# Designing a nanobody against a Zhouia lipocalin-like protein

The target is a lipocalin-like domain-containing protein from Zhouia.

Target sequence: MPINKLPKSVLLFTTATLLSCNSNNLENKIAKDWQVTKMQRYVKVTSNGFAPMDIDISPKTSYNFKKDGKTEIITQLGSKMDGTWKNIDSTIIITAMGEKKSFKIDSISDTSMLLSSNTFKFYLRKKVQN

Starting nanobody, numbered sequentially along the chain: QVQLVESGGGLVQAGDSLTLSCAASGRTSSRYTLGWFRQHPGKEREFVASIQRRRRKTYYADSVKGRFTISRDDVKNMVYLQMNSLKPEDTAVYYCAALGVVDSALEFLFQDYWGQGTQVTVSS

Folding the sequences together gives this model.
């Protein structure tokens, strides 16, 4: 429908749709192939609360977040899994293997991303093509 | 699957030393950060010590630093806890743990494995 012929409510719909489709610079930064390079777990240490502990992680572990909302996942042992992802505010929601997990984006740049959940922190770097 | 079997617990006197051992088995057991936790009667399980596979980085609870030493033998798939200068407050069931995931991606397929525990009793 031409914008010039529509009521204000239709124009607002068109404007919101365009802003929704084109305004999410964060989704553009997320939509890359990422390697998980470091993983930390918070463990309870006596009366002083929780402390971070580095957990071994394979350099094979990766997430390719595609612009169409699909993600290709390589696990620590090199197995491939398929899933979907969605960005809502500063959160990535990933659905795979019938489970849905939410991760807060603690930081993101063109080459690095830091994700967290209640228990873990994950350090990701953009995969370098050979 | 990872299986963990602890040994070396027992009754000792305050000031004594004791070594706990944990045999880890399973195809992927060598990929885990290995650790020890303990549970005092009526309390939640608490962290004692852990050691990474690749970098051998160790972590200790404040209550055991300087007294306890964790080590691992990847050829034998063993983890050890050397406990020196034992105190009555070290009395607990000690659990070996494999911390991490076998075939994970972030928190998908994440699984910790636990042994059955070994009792350590330190009398005054």

Every verdict on binding here is computed from the interface of a predicted structure, not measured.

## 1. D103E

What happens when an acidic side chain in the binder's CDR3 grows by one carbon?

Prediction: D103E is expected to hurt. Binder D103 hydrogen-bonds to target T75 and the backbone of L77, whereas the variant cannot be placed reliably. Glutamate keeps the charge but probably overshoots these partners.

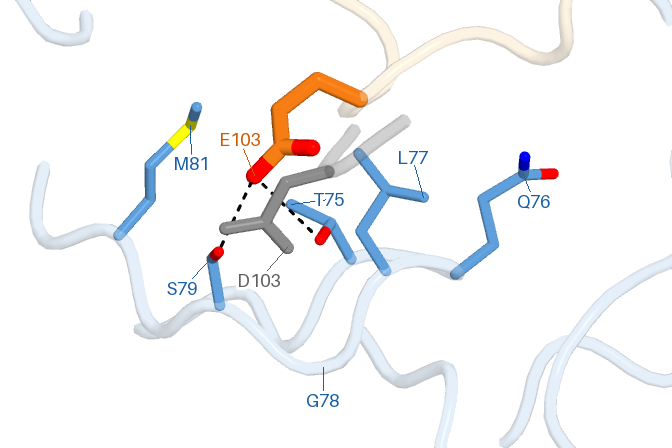
D103E beside target T75, L77 and S79, with the old side chain gray, the new one orange and target residues blue. Each close-up shows one of several predicted models, with close polar atoms joined by dashes; the text follows the consensus of the predictions, so the two can differ.

## 2. T33E + S104D

How does the binder fare with new acids in CDR1 and CDR3?

Prediction: The predicted effect is negative. Binder T33 rests on target I55 and hydrogen-bonds to D56, while binder S104 only grazes target T75. The variant's pose is uncertain. E33 may repel target D56, though either mutation could be responsible.

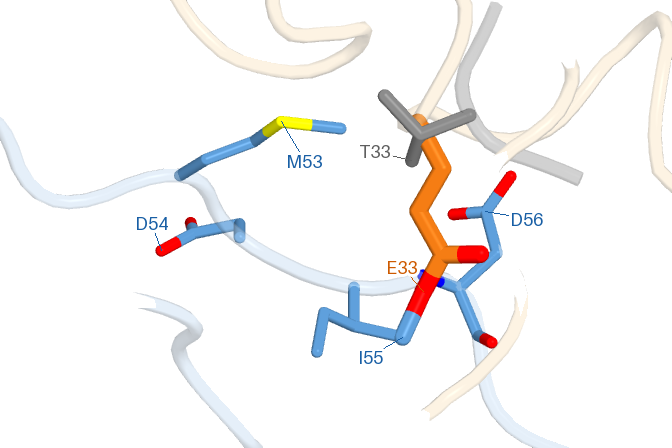
T33E near target D54, I55 and D56.

## 3. Q52W + D112W

What do tryptophans in CDR2 and CDR3 do?

Prediction: They are expected to hurt badly. Binder Q52 lies against target D54 and D56, and binder D112 forms a salt bridge with target R41. No dependable pose remains, perhaps because the pair adds bulk and removes that attraction.

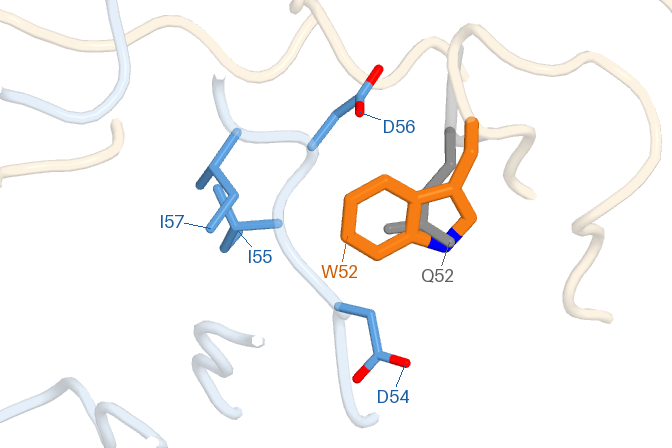
Q52W beside target D54, I55, D56 and I57.

## 4. Q52K

What about a positive charge at the same CDR2 position?

Prediction: Q52K is expected to make little difference. Like glutamine, lysine contacts target D54 and D56 without a salt bridge. Elsewhere, the losses include binder K57's bridge to target D54, which may offset any added attraction. The starting nanobody remains the working design.

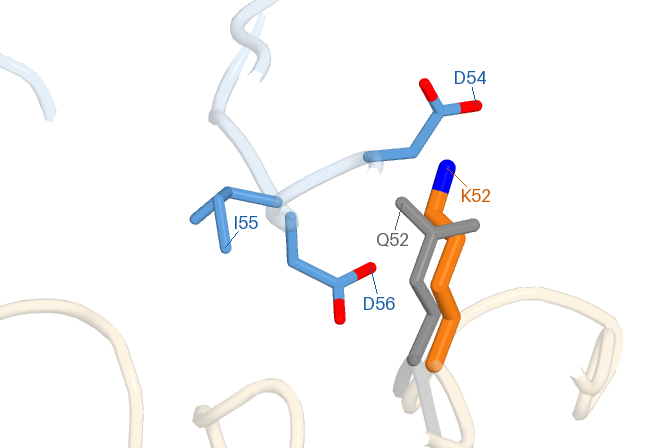
Q52K next to target D54, I55 and D56.

## 5. R54F + L99R

What if CDR2 loses an arginine and CDR3 gains one?

Prediction: A strongly negative effect is predicted. Binder R54 hydrogen-bonds to target D56 and I57, and binder L99 sits against target M53 and I55. The variant finds no convincing position. Placing a charge against those nonpolar residues is one plausible cause.

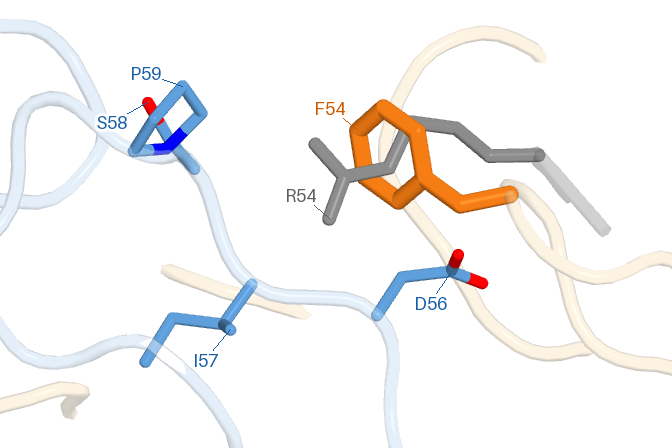
R54F near target D56, I57 and P59, with the variant overlaid on the earlier pose.

## 6. T28S + E107P

How do a smaller CDR1 side chain and a CDR3 proline work together?

Prediction: The pair is expected to help. Binder S28 retains only a faint contact with target L77. Binder E107 lies against target F103 and F120 and hydrogen-bonds to S117; proline instead meets target M81 and M97. Removing charge from nonpolar surroundings may explain the gain, although neither mutation is tested alone. Both enter the working design.

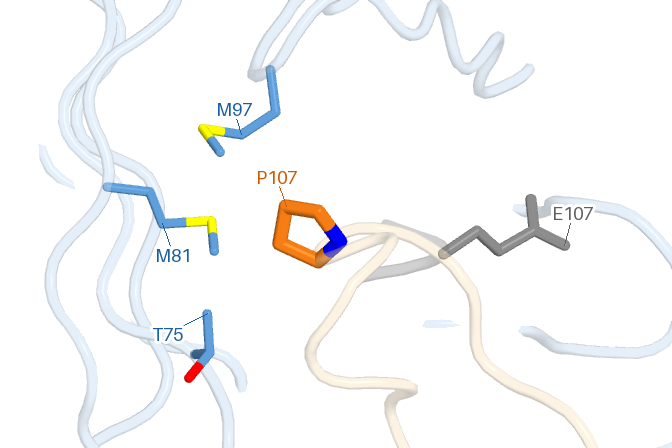
E107P near target T75, M81 and M97, with the old binder overlaid on the new pose.

## 7. Q52D + F110E

What follows from adding acids to CDR2 and CDR3?

Prediction: The predicted effect is strongly negative. In the working design, binder F110 nestles among target M39, I57, Q76, F120 and F122. Glutamate probably suits this largely nonpolar patch poorly, and binder D52 may repel target D54 and D56. The variant has no reliable pose.

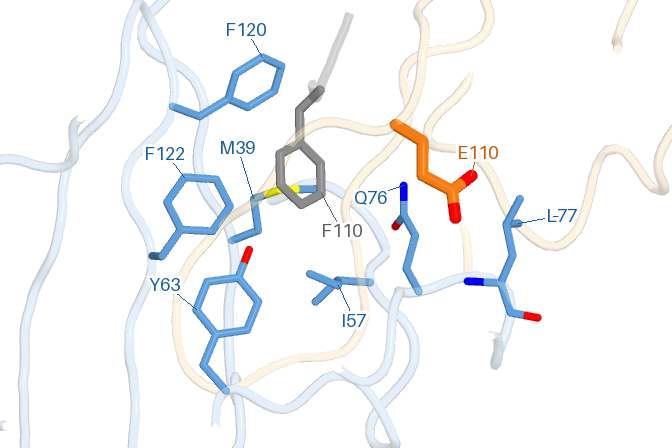
F110E among target M39, I57, F120 and F122, overlaid on the earlier pose.

## 8. S50P + L109T

What comes of proline in CDR2 and threonine in CDR3?

Prediction: Together they are expected to hurt. Binder P50 keeps serine's contact with target M53, while binder position 109 trades contact with target K101 for a backbone hydrogen bond to Q76. Binder T33 loses its hold on target I55 and D56, so the cost may arise away from either mutation.

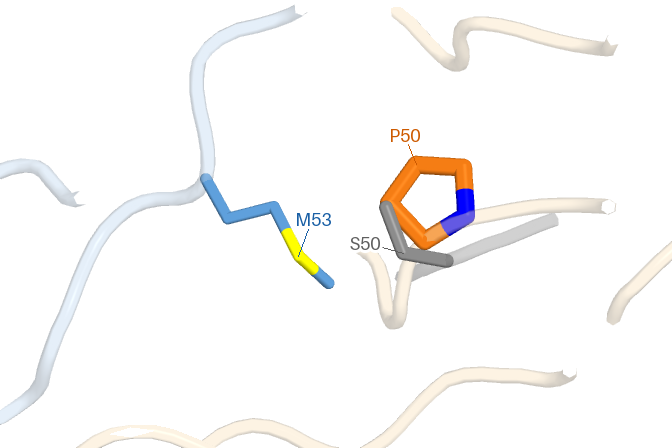
S50P beside target M53, with the old binder overlaid on the new pose.

## 9. Q52K + F110W

How does the CDR2 lysine combine with a larger CDR3 ring?

Prediction: This combination is expected to hurt greatly. The binder can no longer be placed with confidence against either target D54 and D56 or the patch around M39 and F120. Q52K was neutral in the starting design, which suggests, without proving, that tryptophan fits poorly.

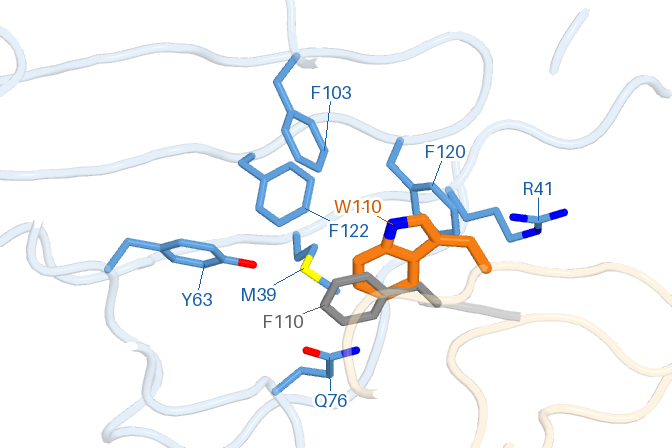
F110W among target M39, Y63, F120 and F122.

## 10. R54Y + G100Q

What if CDR2 gains a tyrosine and a CDR3 glycine becomes glutamine?

Prediction: The predicted effect is sharply negative. Binder R54's backbone bonds to target D56, and binder G100 skims target M39, I55, Q76 and F120. Glutamine may lack room there, but with no trustworthy pose and two mutations, the cause stays open.

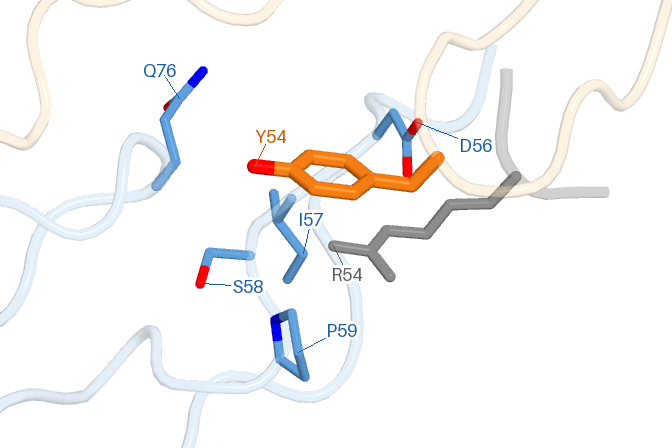
R54Y near target D56, I57 and P59.

## 11. F110P

What does proline do in place of this CDR3 phenylalanine?

Prediction: The predicted effect is neutral. Binder P110 still touches target M39, F120 and F122, though no longer I57 or Q76. A compact nonpolar ring apparently suffices in this pose. The working design keeps F110.

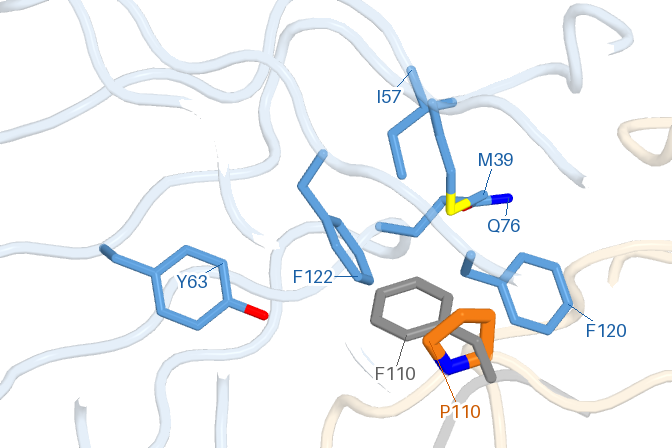
F110P beside target M39, F120 and F122.

## 12. Q52L + F108G

How does the binder respond to leucine in CDR2 and glycine in CDR3?

Prediction: A positive effect is predicted. Binder L52 keeps the contacts with target D54 and D56. Binder position 108 leaves target I73, I94 and A96 and now just brushes M39, K101, T119 and F120.

The pose shifts: binder F47 gains a backbone hydrogen bond with target K44, and binder V101 reaches target M39. Glycine may let the loop resettle, but the credit belongs to the pair. Both join the working design.

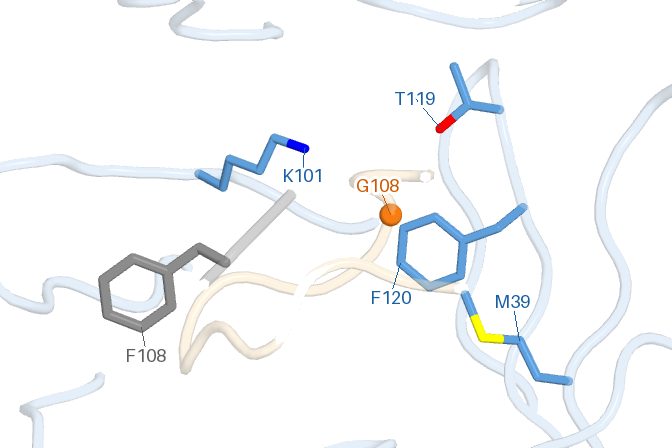
F108G near target M39, K101, T119 and F120, with the old binder overlaid on the new pose.

## 13. F110I

What happens with isoleucine at CDR3 position 110?

Prediction: F110I is expected to hurt severely. Binder F110 now rests on target M39, R41 and I55, and the variant yields no credible complex. Being nonpolar is apparently not enough. Proline was tolerated before the pose shifted, so the new surroundings or isoleucine's branching may matter.

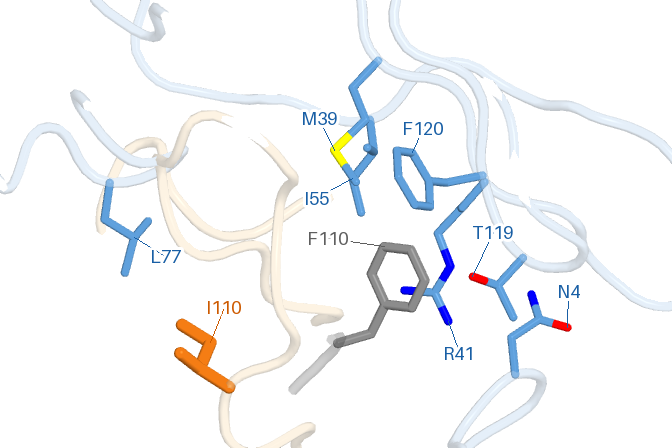
F110I near target M39, R41 and I55, overlaid on the earlier pose.

## 14. L52H + D112P

What about histidine in CDR2 with proline late in CDR3?

Prediction: The predicted effect is very negative. Binder L52 contacts target D54 and D56, and binder D112 pairs with target R41. As in trial 3, the pose becomes uncertain when that salt bridge is removed, but both trials also change position 52.

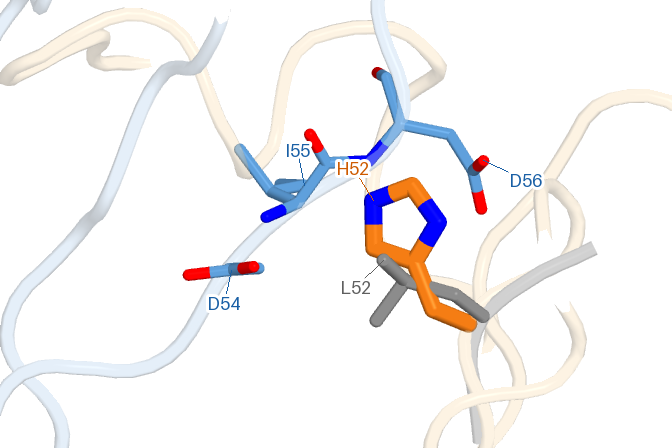
L52H beside target D54, I55 and D56, overlaid on the earlier pose.

## 15. K57R + P107M

How do arginine in CDR2 and methionine in CDR3 fare?

Prediction: They are expected to hurt substantially. Binder R57 preserves the salt bridge with target D54. Binder P107 fits against target Y63, F103, F120 and F122, whereas methionine meets K101 instead. Leaving that aromatic cluster seems the likelier cause, alongside binder V101's lost contacts with target M39 and L77.

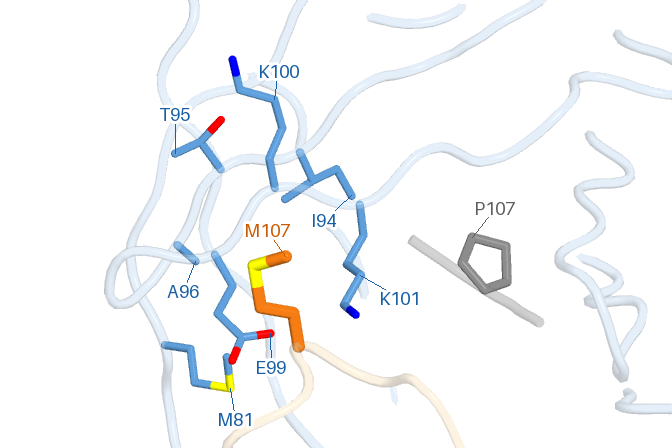
P107M near target I94, A96 and K101, with the old binder overlaid on the new pose.

## 16. R31I

What if a CDR1 arginine becomes nonpolar?

Prediction: A large negative effect is predicted. Both side chains touch target L77, and the only contact lost is between binder E46 and target T46. The contacts do not explain so large a drop.

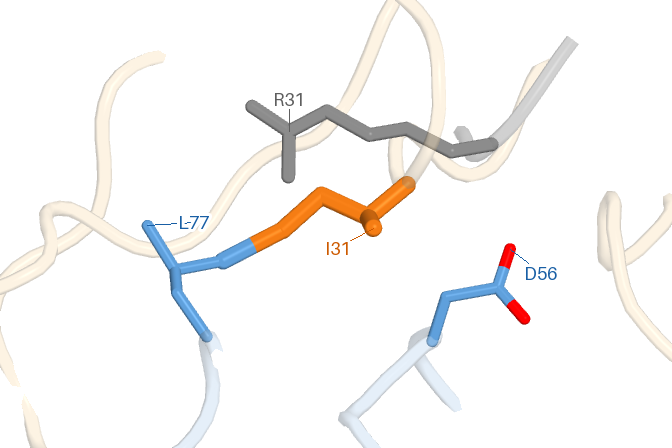
R31I near target D56 and L77.

## 17. A105P

What does replacing a CDR3 alanine with proline do?

Prediction: A105P is expected to help greatly. Binder position 105 keeps its backbone hydrogen bond to target Y63 and its contact with M81, and adds I73, A96 and M97. Binder G108 also gains a backbone bond to target T119. Proline probably fills a nonpolar hollow while stiffening the loop. The working design takes this mutation.

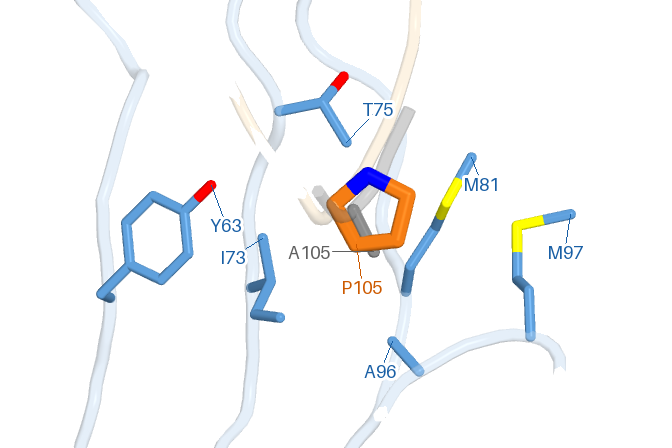
A105P among target Y63, I73, M81, A96 and M97.

## What does this target want from a binder?

The best design carries T28S + Q52L + A105P + E107P + F108G. Its interface is modelled with confidence, and it is predicted to bind far better than the start.

Final sequence: QVQLVESGGGLVQAGDSLTLSCAASGRSSSRYTLGWFRQHPGKEREFVASILRRRRKTYYADSVKGRFTISRDDVKNMVYLQMNSLKPEDTAVYYCAALGVVDSPLPGLFQDYWGQGTQVTVSS

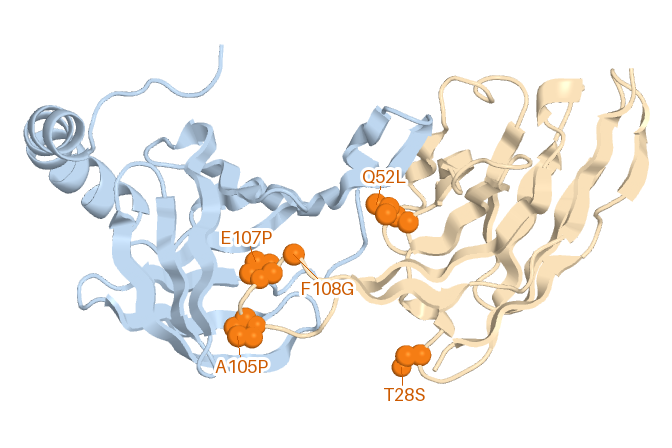
The final complex, with the target pale blue, the binder pale orange and side chains that differ from the start as orange spheres.

The predictions favor compact, nonpolar CDR3 residues against the target's hydrophobic strands. Binder P105, beside target I73, M81 and A96, has the clearest support. Binder P107, against target F103, F120 and F122, and the flexible G108 each arrived in a favorable pair. In this pose, binder position 110 favors phenylalanine over isoleucine.

Around that core, the predictions favor keeping the binder's short acid D103 near target T75, R31 on target L77 and, less certainly, D112 opposite target R41. Binder T33, L52, K57 and Y59 hold the target's acidic D54–D56 stretch, while framework F47 lies along target V43–V45.

They disfavor a longer acid at binder position 103. Paired mutations also suggest avoiding acids facing target D54 and D56, charges against the nonpolar patches, and extra bulk at binder positions 100 and 110.